# Nanobody substitutions against a Shewanella DUF2384 domain-containing protein

Target sequence: MCDGLELQRVLGLYYSKEEVIYVSSLLISWSSNSQEALNWLNKPIPAFEHMTAIEACEKGLSEHILTYLKQIENGGYA

Starting nanobody, numbered sequentially along the chain: DVQLVESGGGLVQAGGSLRLSCAASGFTVGDVYMYWGRQAPGKGREWVSGIANNGKGPAYASSVKGRFTISRDNAKNTLYLQMNNLKPEDTALYYCVKVEPPSRRAFFSGGDKAYWGQGTQVTVSS

Co-folded model of the target and the binder:
Amino acid sequence: MCDGLELQRVLGLYYSKEEVIYVSSLLISWSSNSQEALNWLNKPIPAFEHMTAIEACEKGLSEHILTYLKQIENGGYA
Amino acid sequence: DVQLVESGGGLVQAGGSLRLSCAASGFTVGDVYMYWGRQAPGKGREWVSGIANNGKGPAYASSVKGRFTISRDNAKNTLYLQMNNLKPEDTALYYCVKVEPPSRRAFFSGGDKAYWGQGTQVTVSS
């Protein structure tokens, strides 16, 4: 519960309200728990040259992270 | 048989321009996240520029913003990087990357897969 609120707060720095709901729901549904979802934001992502999601968003890549997550939701490619 | 073949590199004087191309096969360029990276001699890899497949504007590392432009031509299945006002600091091997995200079940436990080209050398003299 605290982790879920913290997840949405952190995502809100980079995403619209609708996008925060979408992203947080994906991460939580794919994880074992909210802490795992929150921790992922700070784990290096090989596909982004080992930037974390937060680092990528700080560099203006929030839309790229969103696209990446949407691809995973849809089973990869369109 | 994913293939990525970069071209367009070379030796150029500072202030000059080059256009890099990444010809792709085995997948459709417009369907996946792709980006340009570079590696200067003796340094780690650096993300340079990416383009989202949803039509949202491209993104750039701060060191190249305003000088480089990423684009793609889906009919030619090719990703481009137009590099203007080149500086000696831009000297590097430039490569394009195709991202294959993990399945949702493997999201937290498996790594992404990435496909790399062999790269094209850009050397900027002063």

All structures here are computed models of target and binder, and every binding outcome is predicted from them, not measured.

## 1. Positions 31 and 35

The starting nanobody is the first template. Changing its CDR1 aspartate 31 to leucine and tyrosine 35 to phenylalanine makes computed binding go down. In the template, Asp31 makes a backbone hydrogen bond with target Gln71, and Tyr35 hydrogen-bonds to target Glu49. Phenylalanine lacks the hydroxyl for that bond, but the mutant has no reliable pose to confirm this explanation.

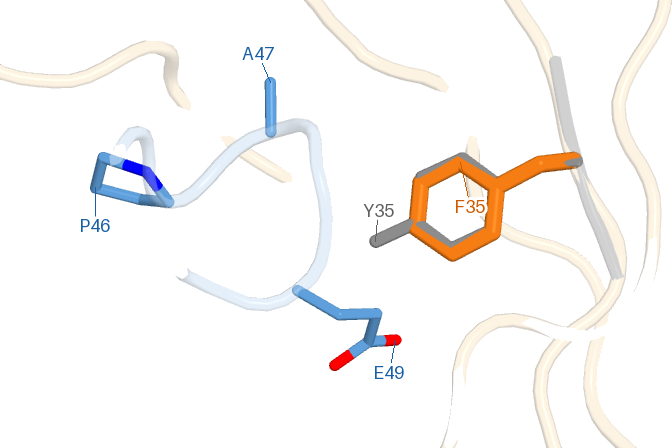
Tyrosine 35 to phenylalanine, laid onto the template's pose, with the old side chain gray, the new one orange and target Pro46, Ala47 and Glu49 blue. In every panel, a dashed line is a polar contact in that particular model; a bond that most other predictions lack is treated as absent in the text.

## 2. Positions 99 and 107

With valine 99 to arginine and phenylalanine 107 to tyrosine, both in CDR3, predicted affinity falls. Template Val99 rests against target Ala47 and Tyr68, and Phe107 sits among target Leu27, Trp30, Trp40, Leu69 and Ile72. Added charge and polarity may suit these hydrophobic surfaces poorly, though the mutant's placement is uncertain.

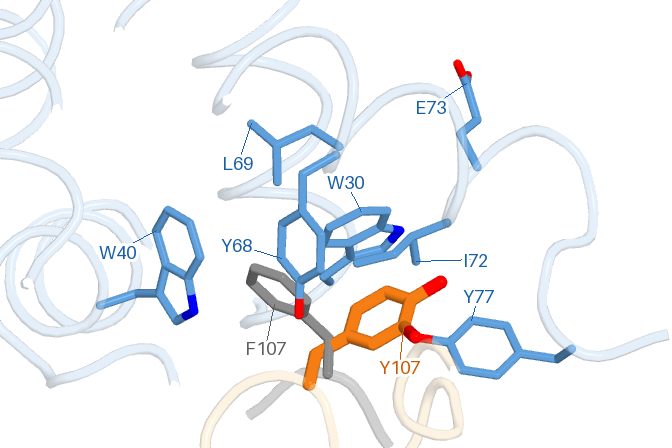
Phenylalanine 107 to tyrosine, with target Trp30, Trp40, Leu69 and Ile72.

## 3. Positions 33 and 112

The mutant combining tyrosine 33 to arginine in CDR1 with aspartate 112 to glutamine in CDR3 comes out behind in the prediction. Template Tyr33 lies against target Phe48 and His64, while Asp112 hydrogen-bonds to the target's Tyr68 and Ala47 backbone. No dependable pose shows what replaces these contacts.

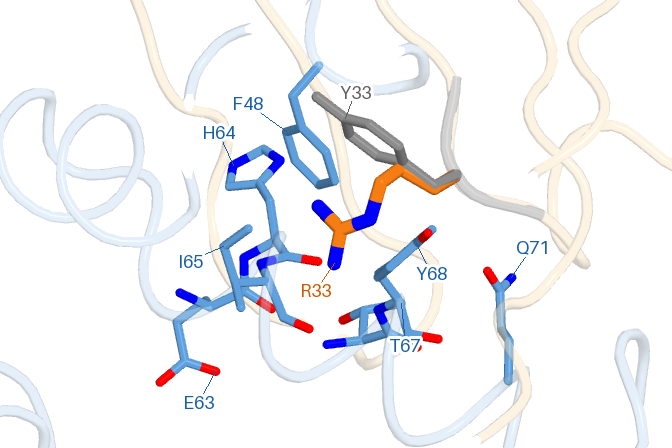
Tyrosine 33 to arginine, laid onto the template's pose, with target Phe48 and His64.

## 4. Positions 33 and 52

Tyrosine 33 to leucine, together with alanine 52 to isoleucine in CDR2, makes predicted affinity rise. The main target partners of position 33 shift from Phe48 and His64 to Thr67 and Tyr68. Ile52 packs against target His64, which alanine only grazed. The pair plausibly fits this helix more closely, and both substitutions enter the template.

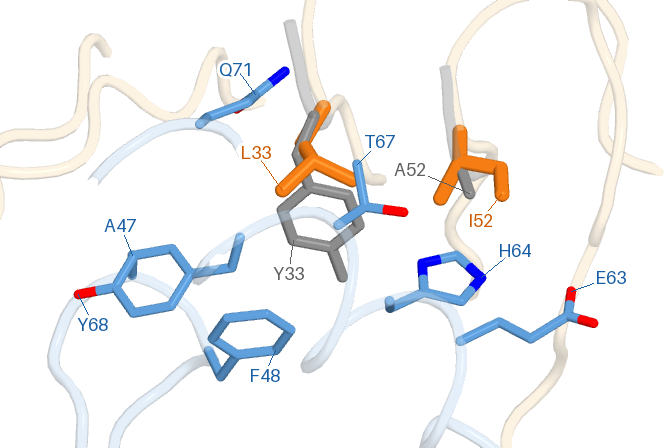
Tyrosine 33 to leucine and alanine 52 to isoleucine, with target His64, Thr67 and Tyr68.

## 5. Positions 35 and 51

A mutant with tyrosine 35 to asparagine and, in CDR2, isoleucine 51 to leucine is predicted to bind more weakly. Asn35 hydrogen-bonds to the target's Ala47 backbone but gives up tyrosine's bond and packing with target Glu49. Position 51 only brushes target His64 either way, so the shorter side chain at 35 is the likelier cause.

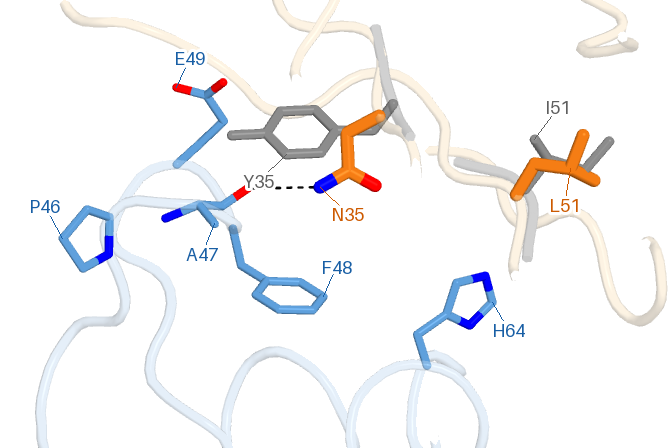
Tyrosine 35 to asparagine and isoleucine 51 to leucine, with target Ala47, Glu49 and His64.

## 6. Position 107

On changing phenylalanine 107 to leucine, computed binding goes up. Leucine keeps target Trp30, Trp40 and Ile72 as partners and trades Leu27 and Leu69 for Tyr68, while binder Phe108 picks up target Leu27. A smaller, flexible hydrophobe seems to fit better here, even though framework Arg45 loses its salt bridge to target Glu49. Leu107 joins the template.

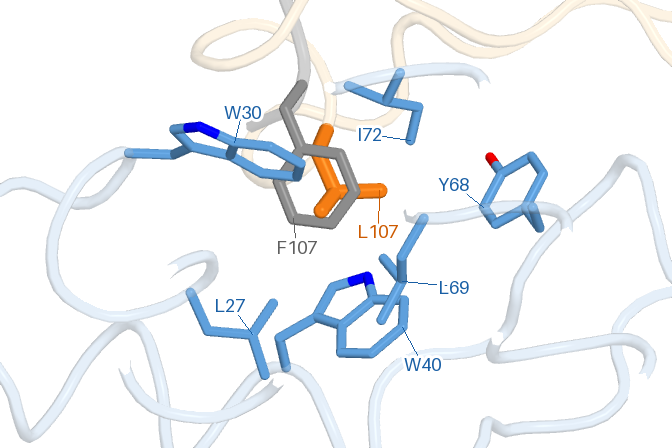
Phenylalanine 107 to leucine, with target Trp30, Trp40, Tyr68 and Ile72.

## 7. Positions 53, 56 and 108

Asparagine 53 to glycine and lysine 56 to serine in CDR2, plus phenylalanine 108 to methionine in CDR3, come out behind in the prediction. Ser56 loses the salt bridge to target Glu63, and Met108 loses target Leu27, Glu36 and a backbone bond to Lys43. Asn53 had little contact to give up. No single substitution can be blamed from this mutant.

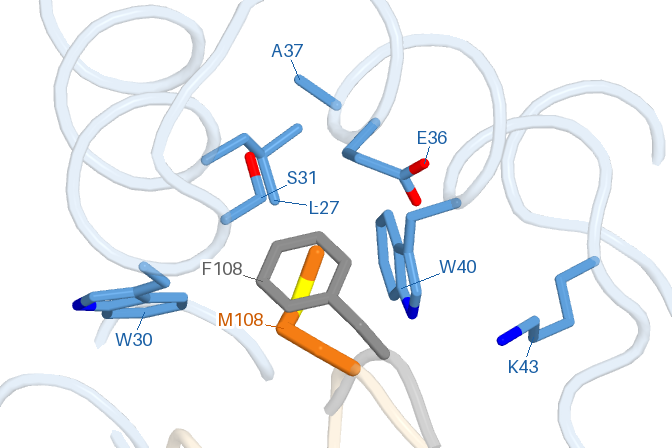
Phenylalanine 108 to methionine, with target Trp30, Ser31 and Trp40.

## 8. Positions 102, 108 and 112

With proline 102 to isoleucine, phenylalanine 108 to methionine and aspartate 112 to glycine, all in CDR3, the nanobody is predicted to bind more tightly. This time Met108 keeps target Leu27, Trp30, Trp40 and the backbone bond to Lys43. Positions 102 and 112 loosen their contacts, but binder Leu107 gains a backbone bond to target Trp40, and binder Arg45 regains its salt bridge. The loop may settle better as a whole, and all three substitutions are carried forward.

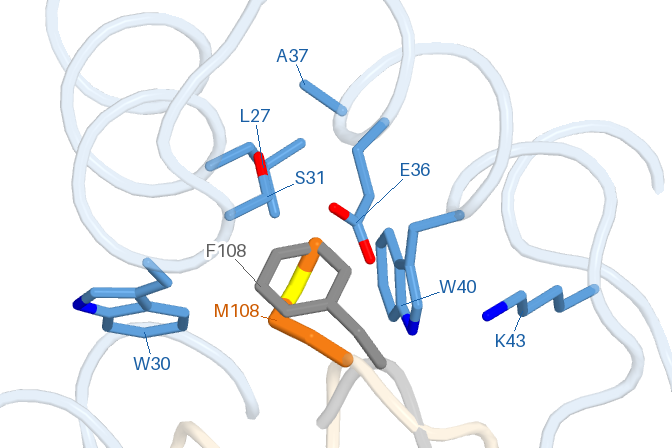
Phenylalanine 108 to methionine, with target Leu27, Trp30, Trp40 and Lys43.

## 9. Positions 31, 35 and 54

Aspartate 31 to glutamine, tyrosine 35 to histidine and, in CDR2, asparagine 54 to serine leave predicted affinity about level. His35 loses the bond to the target's Ala47 backbone but still packs against and hydrogen-bonds to Glu49, which may be what matters. Positions 31 and 54 are peripheral. The template stays as it is.

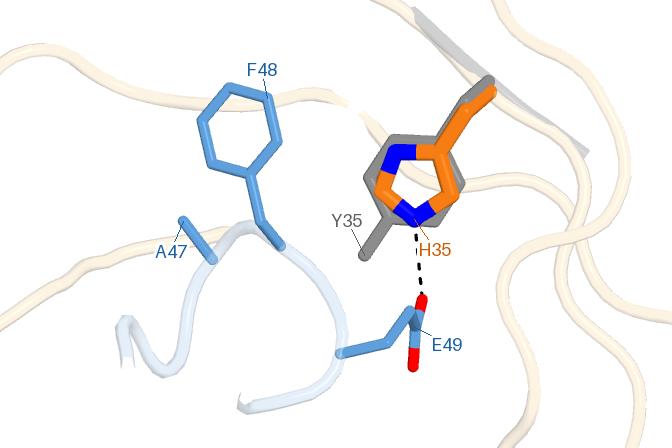
Tyrosine 35 to histidine, with target Ala47, Phe48 and Glu49.

## 10. Position 35

Tyrosine 35 to tryptophan sends computed binding sharply down. The larger ring lies against target Ala47 and Phe48 but forfeits the hydrogen bonds to Glu49 and the Ala47 backbone. Nonpolar contact apparently cannot replace polar pairing with this target loop.

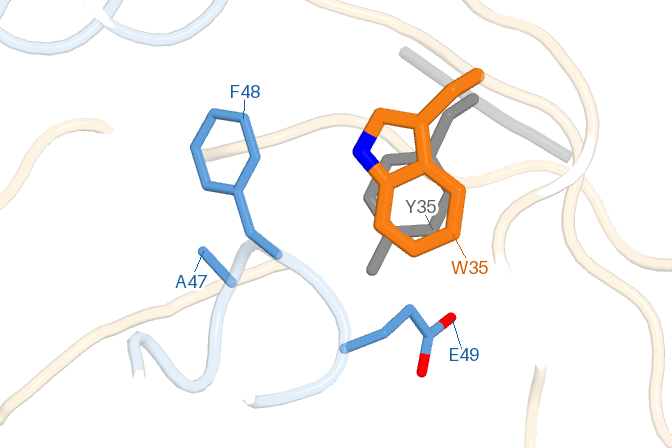
Tyrosine 35 to tryptophan, with target Ala47, Phe48 and Glu49.

## 11. Positions 35 and 109

With tyrosine 35 to arginine and, in CDR3, serine 109 to alanine, predicted affinity falls steeply. Arg35 forms a salt bridge with target Glu49, but binder Arg45 loses its own, and binder Leu33 leaves target His64. The two arginines may compete for one carboxylate. Position 109 only skims target Lys43 in either form.

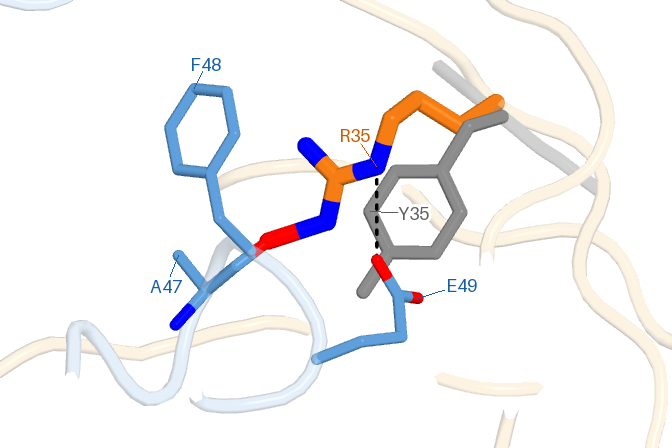
Tyrosine 35 to arginine, with target Ala47, Phe48 and Glu49.

## 12. Positions 53 and 104

The mutant pairing asparagine 53 to glycine with arginine 104 to glycine in CDR3 comes out ahead in the prediction and becomes the template. Position 53 has no stable contact before or after, Gly104 largely releases target Trp30, and binder Ile52 gains target Thr67. These contacts do not readily explain the gain, though glycine may let the loops relax.

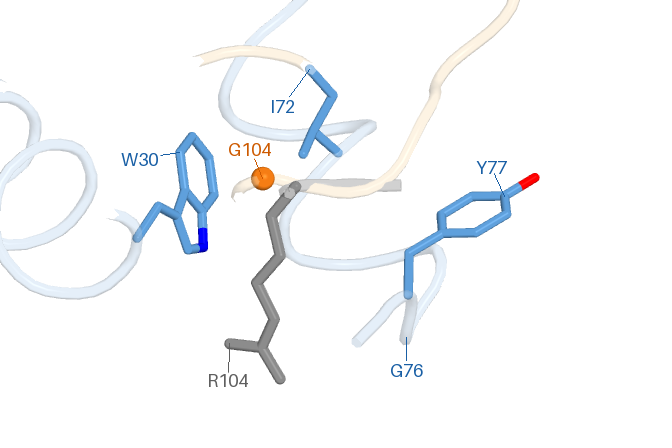
Arginine 104 to glycine, with target Trp30 and Ile72.

## 13. Position 35

On the updated template, tyrosine 35 to tryptophan is again predicted to bind far more weakly. Tyrosine's hydrogen bonds give way to packing against target Ala47 and Phe48, and framework Trp47 loses touch with target Glu49. The repeat strengthens the case for a polar partner at this position.

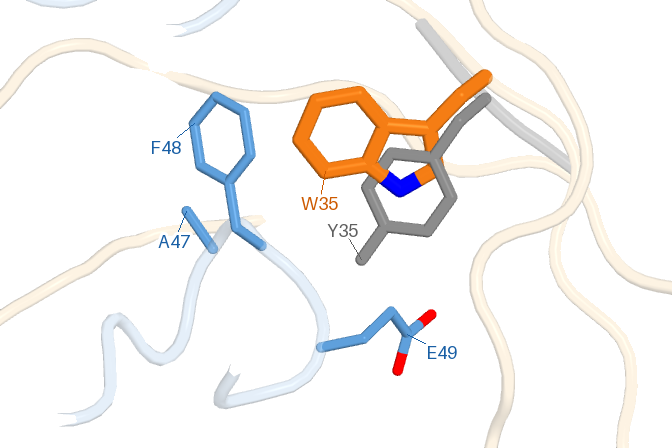
Tyrosine 35 to tryptophan, beside target Ala47, Phe48 and Glu49.

## 14. Positions 57 and 59

After glycine 57 to asparagine and alanine 59 to valine, both in CDR2, computed binding goes down a long way. Asn57 only grazes target His64, as glycine did. Val59 keeps target Leu61 and His64 and adds Gly60. With no contact lost, crowding by the branched valine is one possible cause.

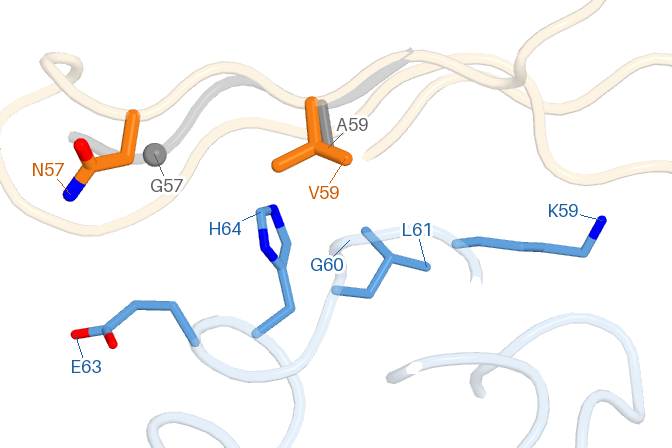
Glycine 57 to asparagine and alanine 59 to valine, with target Gly60, Leu61 and His64.

## 15. Position 57

Glycine 57 to asparagine alone leaves computed binding essentially unchanged. Asn57 gains contact with target Glu63 and a backbone bond to His64, while binder Ile52 loses target Thr67. This points to Val59 as the main liability in the previous mutant. The template keeps Gly57.

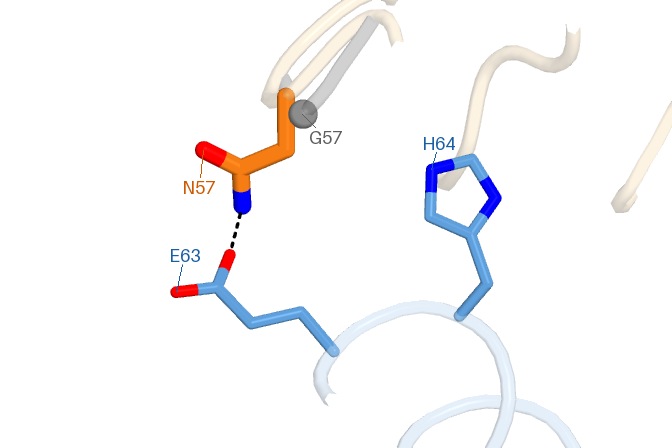
Glycine 57 to asparagine, with target Glu63 and His64.

## 16. Positions 52, 100 and 102

Isoleucine 52 to arginine, with glutamate 100 to tryptophan and isoleucine 102 to phenylalanine in CDR3, comes out far behind in the prediction. Template Ile52 covers target Glu63, His64 and Thr67, whereas the other two lightly touch the target near Tyr68 and Tyr77. Three bulkier side chains may not fit, but the mutant cannot be placed with confidence.

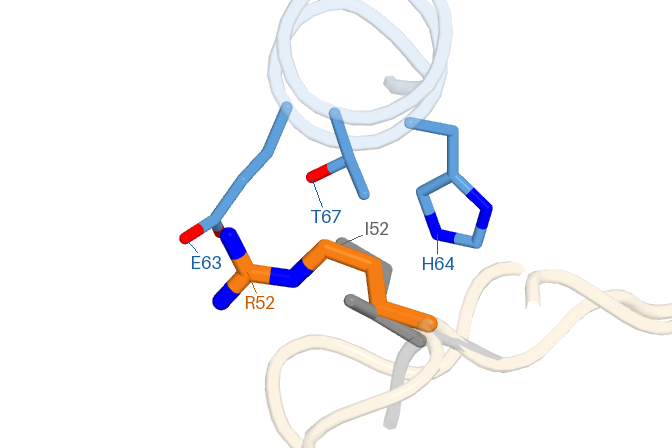
Isoleucine 52 to arginine, laid onto the template's pose, with target Glu63, His64 and Thr67.

## What the predictions favor

Mutant 12 is the best design, with a confidently modeled interface and predicted affinity far above the start: DVQLVESGGGLVQAGGSLRLSCAASGFTVGDVLMYWGRQAPGKGREWVSGIIGNGKGPAYASSVKGRFTISRDNAKNTLYLQMNNLKPEDTALYYCVKVEPISGRALMSGGGKAYWGQGTQVTVSS

It carries Leu33, Ile52, Gly53, Ile102, Gly104, Leu107, Met108 and Gly112.

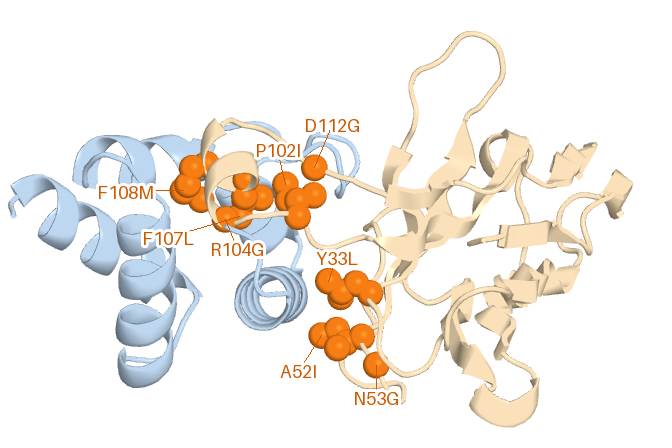
The final complex, with the target pale blue, the binder pale orange and side chains that differ from the start as orange spheres.

At the target's Glu49 loop, the predictions favor a moderately sized, hydrogen-bonding ring at binder position 35: tyrosine, or possibly histidine, supported by framework Arg45, Trp47 and Tyr95. The target's Trp30 and Trp40 patch suits flexible hydrophobes, with leucine at binder 107 the only gain isolated to one substitution, and methionine at 108 dependent on its context.

Along the target helix from Leu61 to Ile72, the favored binder presents nonpolar Leu33, Ile52, Val99 and Pro101, a small Ala59, and Lys56 opposite target Glu63. The predictions argue against tryptophan at binder 35, and probably against arginine or asparagine there and extra bulk at 59. More tentatively, since these substitutions never come alone, they disfavor arginine at the packing positions 33, 52 and 99.